Q: How does a nanobody grip a site that mixes aromatic and aliphatic side chains with exposed backbone and charges of both signs? The target is an N-acetylmuramoyl-L-alanine amidase from Bacteroidota.

Target: MRGINYIAVHCSATQPNAKVSAIQNYWRQQLGWKSPGYHVIVEAGGNAVELLPIDQVSNGVAGYNSQTINICYIGGIDADGKPKDTRTCAQKLTLLRYLTAWRKKFPNAKIQGHRDFPKVSKACPSFDAKTEYKDV

Starting nanobody: QVQLVESGGGLVQAGGSLRLSCAASGSTSRILVMGWYRQAPGKERELVAAINGIDGYTYYADSVKGRFTISRDNAKNTVYLQMNSLKPEDTAVYYCAARDYDTGEKYWGQGTQVTVSS

Predicted complex (target, then binder):
Amino acid sequence: MRGINYIAVHCSATQPNAKVSAIQNYWRQQLGWKSPGYHVIVEAGGNAVELLPIDQVSNGVAGYNSQTINICYIGGIDADGKPKDTRTCAQKLTLLRYLTAWRKKFPNAKIQGHRDFPKVSKACPSFDAKTEYKDV
Amino acid sequence: QVQLVESGGGLVQAGGSLRLSCAASGSTSRILVMGWYRQAPGKERELVAAINGIDGYTYYADSVKGRFTISRDNAKNTVYLQMNSLKPEDTAVYYCAARDYDTGEKYWGQGTQVTVSS
Repeated sequence: MRGINYIAVHCSATQPNAKVSAIQNYWRQQLGWKSPGYHVIVEAGGNAVELLPIDQVSNGVAGYNSQTINICYIGGIDADGKPKDTRTCAQKLTLLRYLTAWRKKFPNAKIQGHRDFPKVSKACPSFDAKTEYKDV
Repeated sequence: QVQLVESGGGLVQAGGSLRLSCAASGSTSRILVMGWYRQAPGKERELVAAINGIDGYTYYADSVKGRFTISRDNAKNTVYLQMNSLKPEDTAVYYCAARDYDTGEKYWGQGTQVTVSS
């Protein structure tokens, strides 16, 4: 198992009901990626789609991916593209379930949002994940 | 920086059609939502239509639903607004807009005039 120092929380920067297939197509067609951006995506209804085993590297945070597990909720913007915390109650529960389990496996890992990484000026995940999950 | 260039405006009779185009250039990698606003004389700029390049989600103002269609060519970083069944109240300057999700910065085109004669 690779060393895990971070558990990064993301949003997809889409409407909450976007399809996982649309997001995967964007990665492949527009960005040219051969691997998923995240290990887990959480749909608006709370269903978790596991795209990549956590022992493999996903493309979530440039410069940190080898030491990071990446989880994403679908959402994070309004219709005009402005950052917004669109997490449903079901998504909040599923995120907490995954983060709690991974925190137990990797007790030294930091749980934080994409925007909380060094030299990053980002809105992702459109809420303060570092503060929200500080006691997990 | 991102630059937006509109084209396709003009004068048209009521009931006619126009197609607007907006090409984005520059640092476009984080431009996910693009759209169109319009501003009639003496009125505030209003959102007309928007499209997200990731999931294809489209938004339309109630006043244009069923008549206008927004689309996007991600490879060209270009959005289009097909305007059908035009009415004199659609007369406005139409502005292309794009938002950089991560910085929150919003970019505007120069605007293109659409005039619908009765």

A: It must bury nonpolar surface while finding partners for the polar groups it covers. All structures and binding changes here are computed predictions, unconfirmed by measurement.

Q: Binder Tyr57 and Tyr59 lie against target Ala79, Tyr57 also meets target Gln15, and binder Asp102 forms a salt bridge with target Lys122. Does p.Tyr57Glu with p.Tyr59Leu and p.Asp102Gly qualify as an improvement?

A: It doesn't; predicted binding falls sharply. No reliable pose emerges, and the three effects cannot be separated.

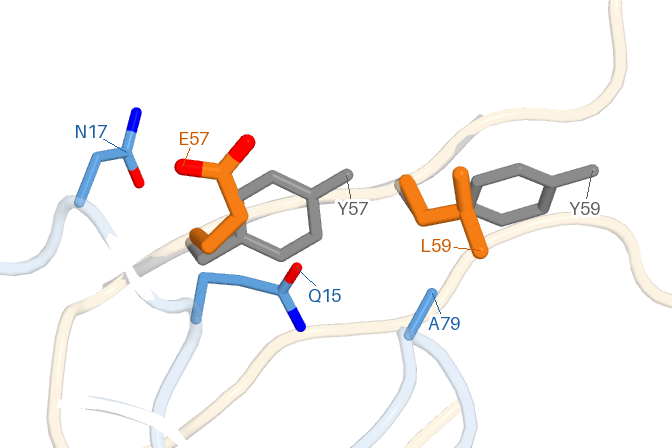
Substitutions p.Tyr57Glu and p.Tyr59Leu are overlaid on the earlier pose, with old side chains gray, new ones orange, and target Gln15, Asn17 and Ala79 blue. Dashes in these pictures mark polar contacts in a single prediction; only those that persist from model to model count as bonds in the text.

Q: Binder Asn52 hydrogen-bonds to target Ala13's backbone, while binder Arg99 and Asp102 pair with target Asp80 and Lys122. Is binding preserved, improved or reduced following p.Asn52Ile, p.Arg99Tyr and p.Asp102Tyr?

A: Greatly reduced, in the prediction. The variant cannot be placed with confidence, perhaps because several polar partners disappear together.

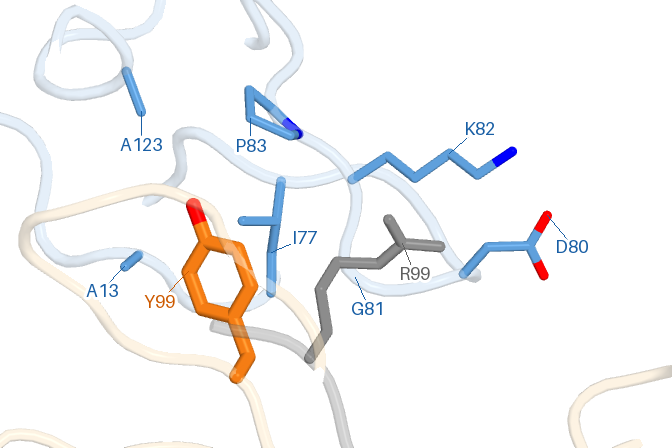
Substitution p.Arg99Tyr is shown near target Asp80, Gly81 and Lys82.

Q: Binder Gly53 grazes target Tyr26, binder Asp55 meets target Thr14, Gln15 and Ala18, and binder Tyr101 nestles among target residues including Ala13, Ile77 and Pro83. Where would p.Gly53Ser, p.Asp55Thr and p.Tyr101Leu move binding?

A: Steeply downward, as modelled. With no dependable pose, the contacts cannot say why.

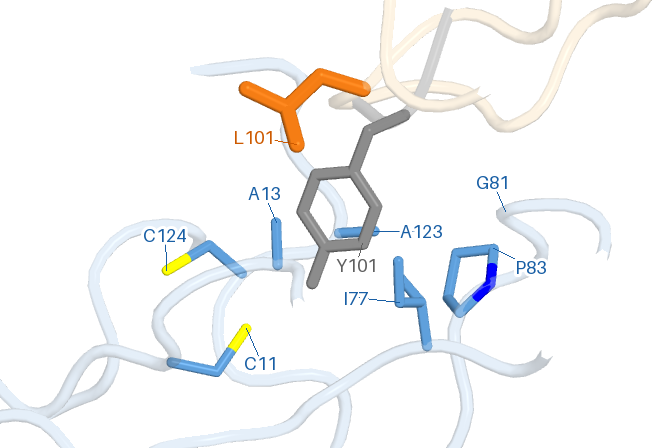
Substitution p.Tyr101Leu is overlaid on the earlier pose among target Ala13, Ile77 and Pro83.

Q: Binder Arg30 sits near target Lys122, another positive charge. How do you rate p.Arg30Ser?

A: Neutral, by prediction, so it is not kept. Serine makes no lasting contact. Any relief from repulsion may be offset by losses elsewhere, including binder Asp55's hydrogen bond.

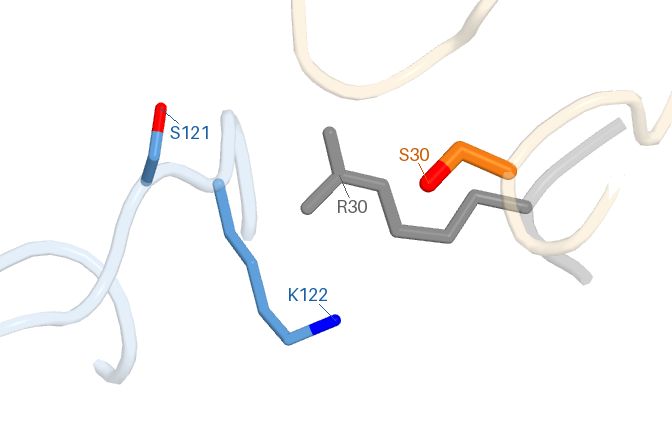
Substitution p.Arg30Ser appears with target Ser121 and Lys122.

Q: Binder Asp55 rests against target Thr14 and Ala18 and hydrogen-bonds to target Gln15's backbone. Is p.Asp55Thr alone better or worse than the running best?

A: Far worse in predicted binding, with no trustworthy pose. Branched, neutral threonine probably cannot reproduce aspartate's fit against that backbone.

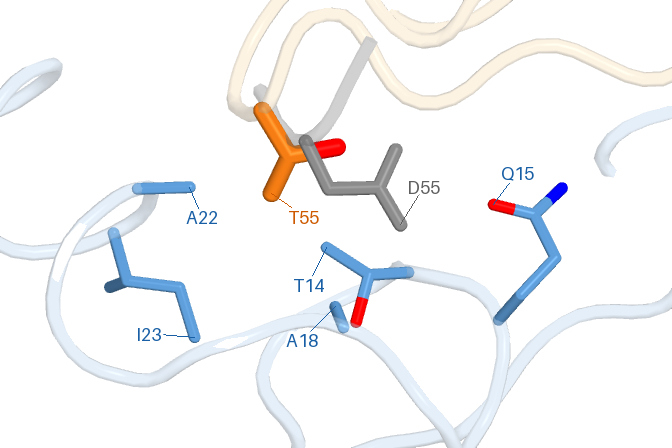
Substitution p.Asp55Thr is shown beside target Thr14, Gln15 and Ala18.

Q: Binder Lys106 forms a salt bridge with target Asp80. If I can only afford improvements, does p.Lys106Tyr qualify?

A: It doesn't; computed binding drops. Tyrosine only brushes that aspartate, and the lost charge pairing is a likely cause.

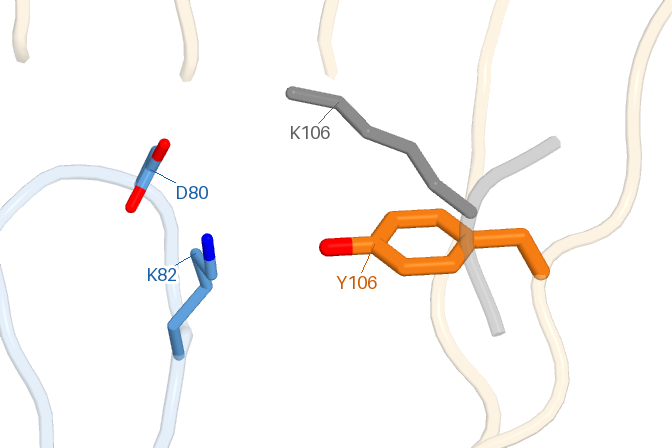
Substitution p.Lys106Tyr appears with target Asp80 and Lys82.

Q: Unlike that lysine, binder Thr28 and Gly56 have no stable target partner. Does binding hold, rise or fall with p.Thr28Ile, p.Gly56Ser and p.Lys106Asp?

A: It is predicted to fall. None of the new residues engages the target, and binder Val33 and Tyr37 lose target Asp80. Both replacements of the lysine suggest that positive charge helps here, though this variant doesn't isolate it.

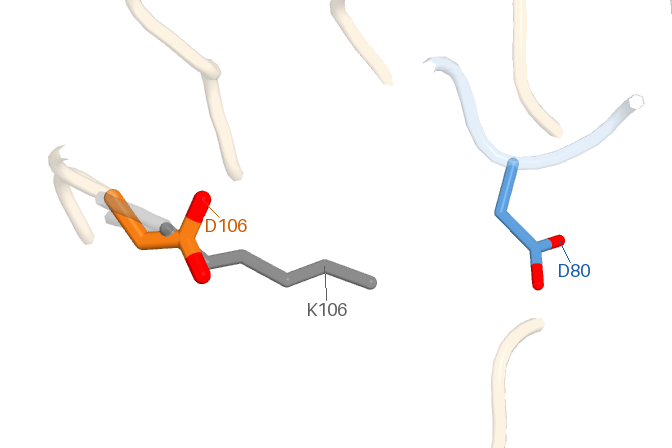
Substitution p.Lys106Asp is shown with target Asp80.

Q: Binder Ile54 tucks against target Thr14, Ile23 and Tyr26. If the running best acquires p.Ile54Gly, which way does binding go?

A: Far downward, by prediction, leaving no credible pose. Glycine presumably leaves this largely nonpolar patch unfilled.

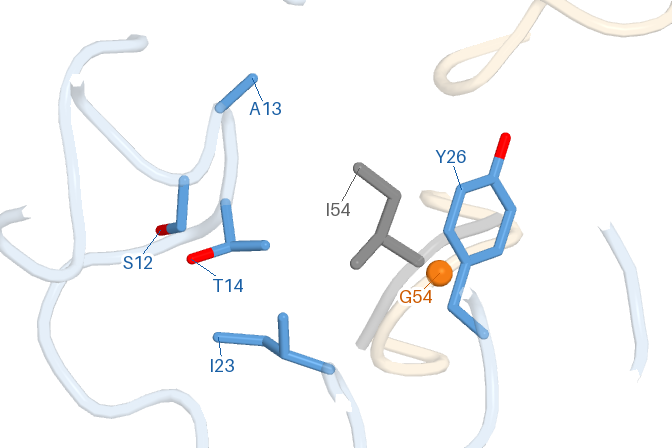
Substitution p.Ile54Gly appears among target Thr14, Ile23 and Tyr26.

Q: Binder Gly104, in CDR3, makes no consistent target contact. How does p.Gly104Asp rate?

A: Beneficial, as computed, and it becomes the running best. Aspartate leans on target Pro83, so added packing may explain the gain.

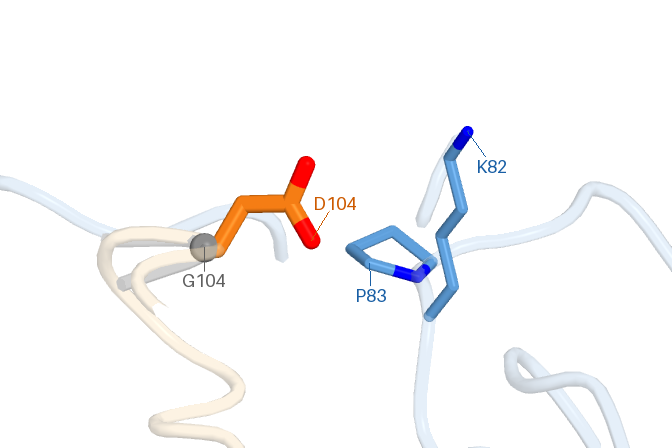
Substitution p.Gly104Asp is shown beside target Lys82 and Pro83.

Q: Now binder Ser29 skims target Tyr26, binder Tyr101 meets target Ala13, and binder Asp102 pairs with target Lys122. Do p.Ser29Asn, p.Tyr101Leu and p.Asp102Leu leave binding better or worse?

A: Much worse, in the model. All three new side chains make only glancing contacts. Losing the ring and the charge may both matter.

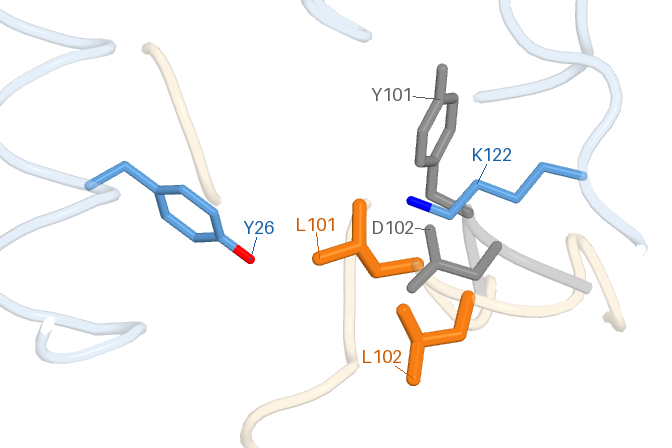
Substitutions p.Tyr101Leu and p.Asp102Leu appear near target Tyr26 and Lys122, with the old binder overlaid on the new pose.

Q: Binder Arg30 still neighbours target Lys122. Does p.Arg30Ser earn a place in this running best?

A: It doesn't; predicted binding declines. Serine again finds no partner, binder Asp55 loses its hydrogen bond, and binder Tyr57 leaves target Ala79. Removing a like charge apparently isn't enough.

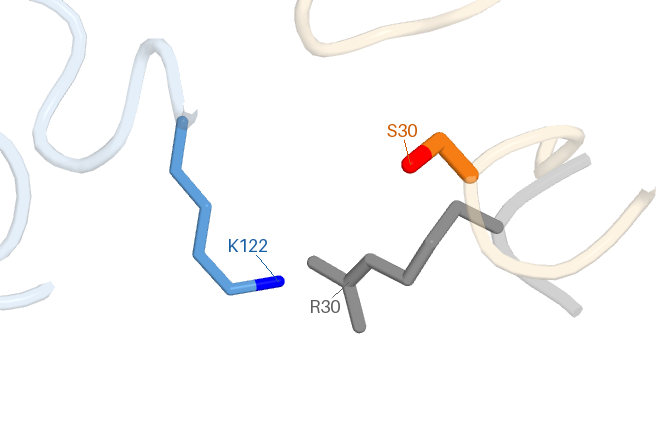
Substitution p.Arg30Ser is shown with target Lys122.

Q: Binder Asp102 both touches and charge-pairs with target Lys122. Is binding preserved, improved or reduced after p.Asp102Phe?

A: Reduced, by prediction. Phenylalanine lies against the lysine and their backbones hydrogen-bond, but the salt bridge is gone. A bulky nonpolar group may suit this charged neighbourhood poorly.

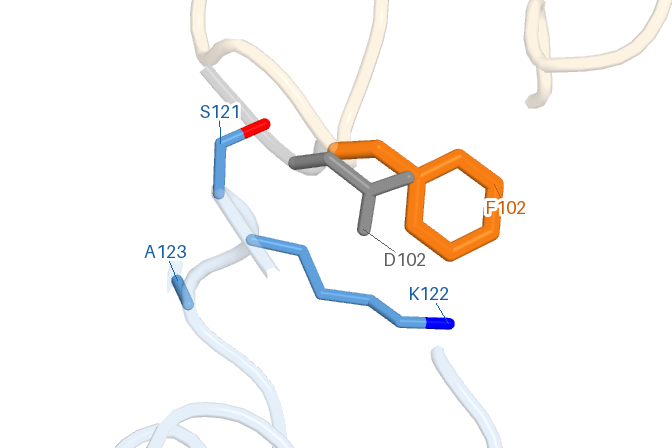
Substitution p.Asp102Phe appears beside target Ser121, Lys122 and Ala123.

Q: Binder Ser29 and Gly53 graze target Tyr26, and binder Arg30 remains near target Lys122. Where would p.Ser29Arg, p.Arg30Ser and p.Gly53Phe take binding?

A: Upward, as modelled, and all three carry forward. Binder Arg29 and Phe53 still only graze that tyrosine, and binder Ser30 has no partner. Elsewhere, binder Ile54 reaches target Ala13, and binder Asp102 gains a backbone hydrogen bond with target Lys122. The benefit may be indirect, and no single substitution can claim it.

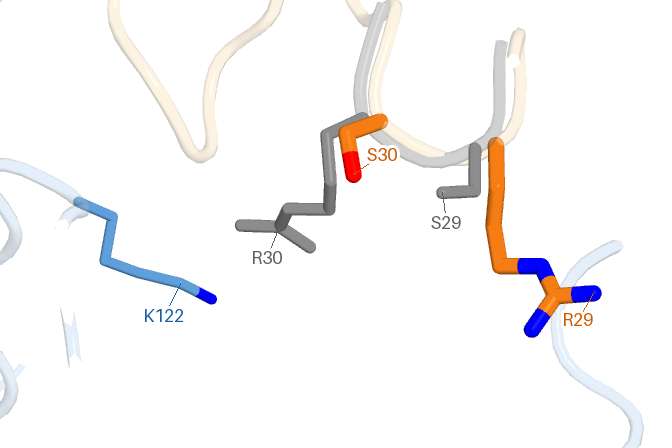
Substitutions p.Ser29Arg and p.Arg30Ser are shown with target Lys122.

Q: Binder Phe53 skims target Tyr26, binder Tyr57 covers target Gln15 and Ala79, and binder Asp104 meets target Pro83. Rate p.Phe53Trp with p.Tyr57Phe and p.Asp104Tyr.

A: Harmful to predicted binding. Tryptophan touches only lightly, phenylalanine loses target Ala79, and the new tyrosine spreads over target Pro83, Lys122 and Ala123. These mixed changes don't clearly explain the decline.

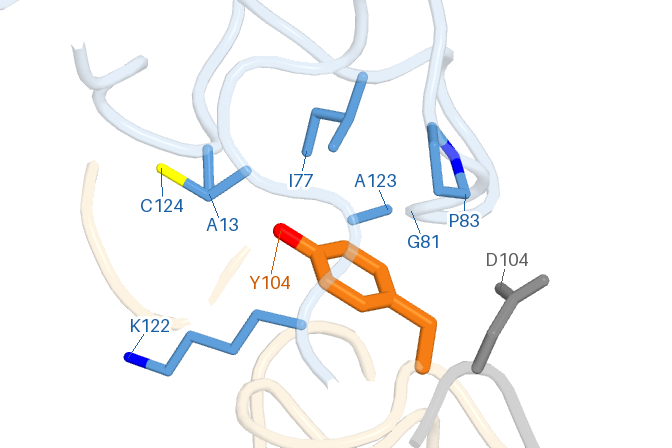
Substitution p.Asp104Tyr appears among target Pro83, Lys122 and Ala123.

Q: Binder Tyr59 rests on target Ala79. Is p.Tyr59Met better or worse than the running best?

A: Far worse, as computed. Methionine keeps that contact, while the binder's CDR3 loses some contacts and gains others. The ring may help seat the binder, but the contacts don't explain so large a drop.

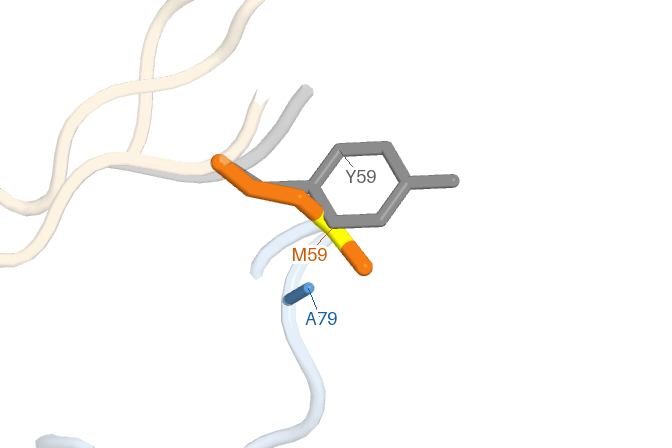
Substitution p.Tyr59Met is shown beside target Ala79.

Q: Binder Val33 lies against target Asp80 and Gly81, and binder Asp102 holds target Lys122 through charge and backbone. Does p.Val33Ser with p.Asp102Gln qualify as an improvement?

A: It qualifies; predicted binding rises, and both are kept. Serine has no stable contact, and glutamine just brushes target Trp33 and Lys122. The pose shifts: binder Tyr37 and Arg99 lose hydrogen bonds to target Asp80, binder Arg29 and Ile31 gain backbone hydrogen bonds to target Gln30 and Tyr26, and binder Phe53 settles against that tyrosine. This reseating probably outweighs the lost salt bridge, though neither substitution is isolated.

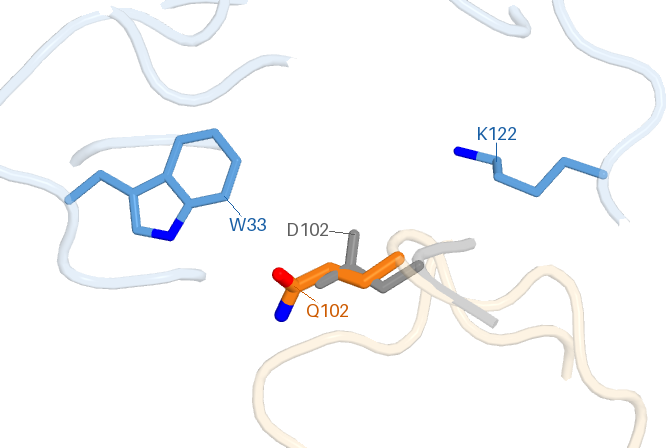
Substitution p.Asp102Gln appears near target Trp33 and Lys122, with the old binder overlaid on the new pose.

Q: Which design is best overall?

A: The one carrying p.Ser29Arg, p.Arg30Ser, p.Val33Ser, p.Gly53Phe, p.Asp102Gln and p.Gly104Asp. It is predicted to bind far better than the start, with a confidently modelled interface.

Final nanobody: QVQLVESGGGLVQAGGSLRLSCAASGSTRSILSMGWYRQAPGKERELVAAINFIDGYTYYADSVKGRFTISRDNAKNTVYLQMNSLKPEDTAVYYCAARDYQTDEKYWGQGTQVTVSS

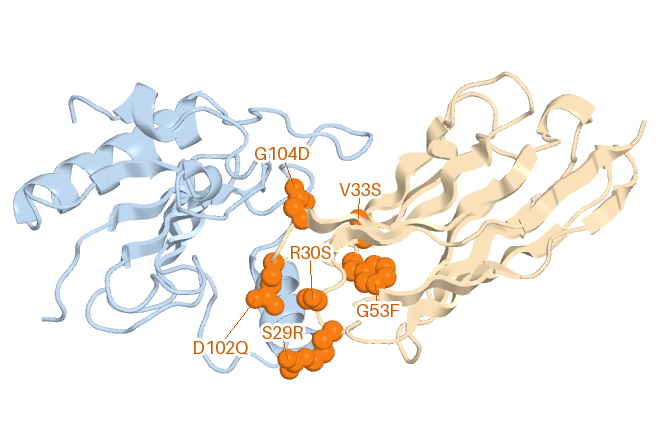
The whole final complex shows the target in pale blue and the binder in pale orange, with substituted side chains as orange spheres.

Q: What does this target want from a binder?

A: The predictions favor a CDR2 that combines packing with backbone recognition. Hydrophobic Ile54 covers target Thr14, Ile23 and Tyr26, with binder Phe53 alongside. The binder's small polar Asn52 and Asp55 hydrogen-bond to the target backbone at Ala13 and Gln15, and its aromatic Tyr57 and Tyr59 cover target Ala79.

In the final pose, CDR1 backbone engages the target helix bearing Tyr26 and Gln30. Binder Tyr101 offers a ring to target Tyr26 and Leu31 and hydrogen bonds to target Trp27 and Tyr38, while binder Asp104 lies against target Lys122.

The predictions disfavor glycine at binder position 54, threonine at 55, methionine at 59 and phenylalanine at 102, where polar side chains seem preferable. They also favor keeping binder Lys106 in poses where it pairs with target Asp80, a pairing absent from the final interface.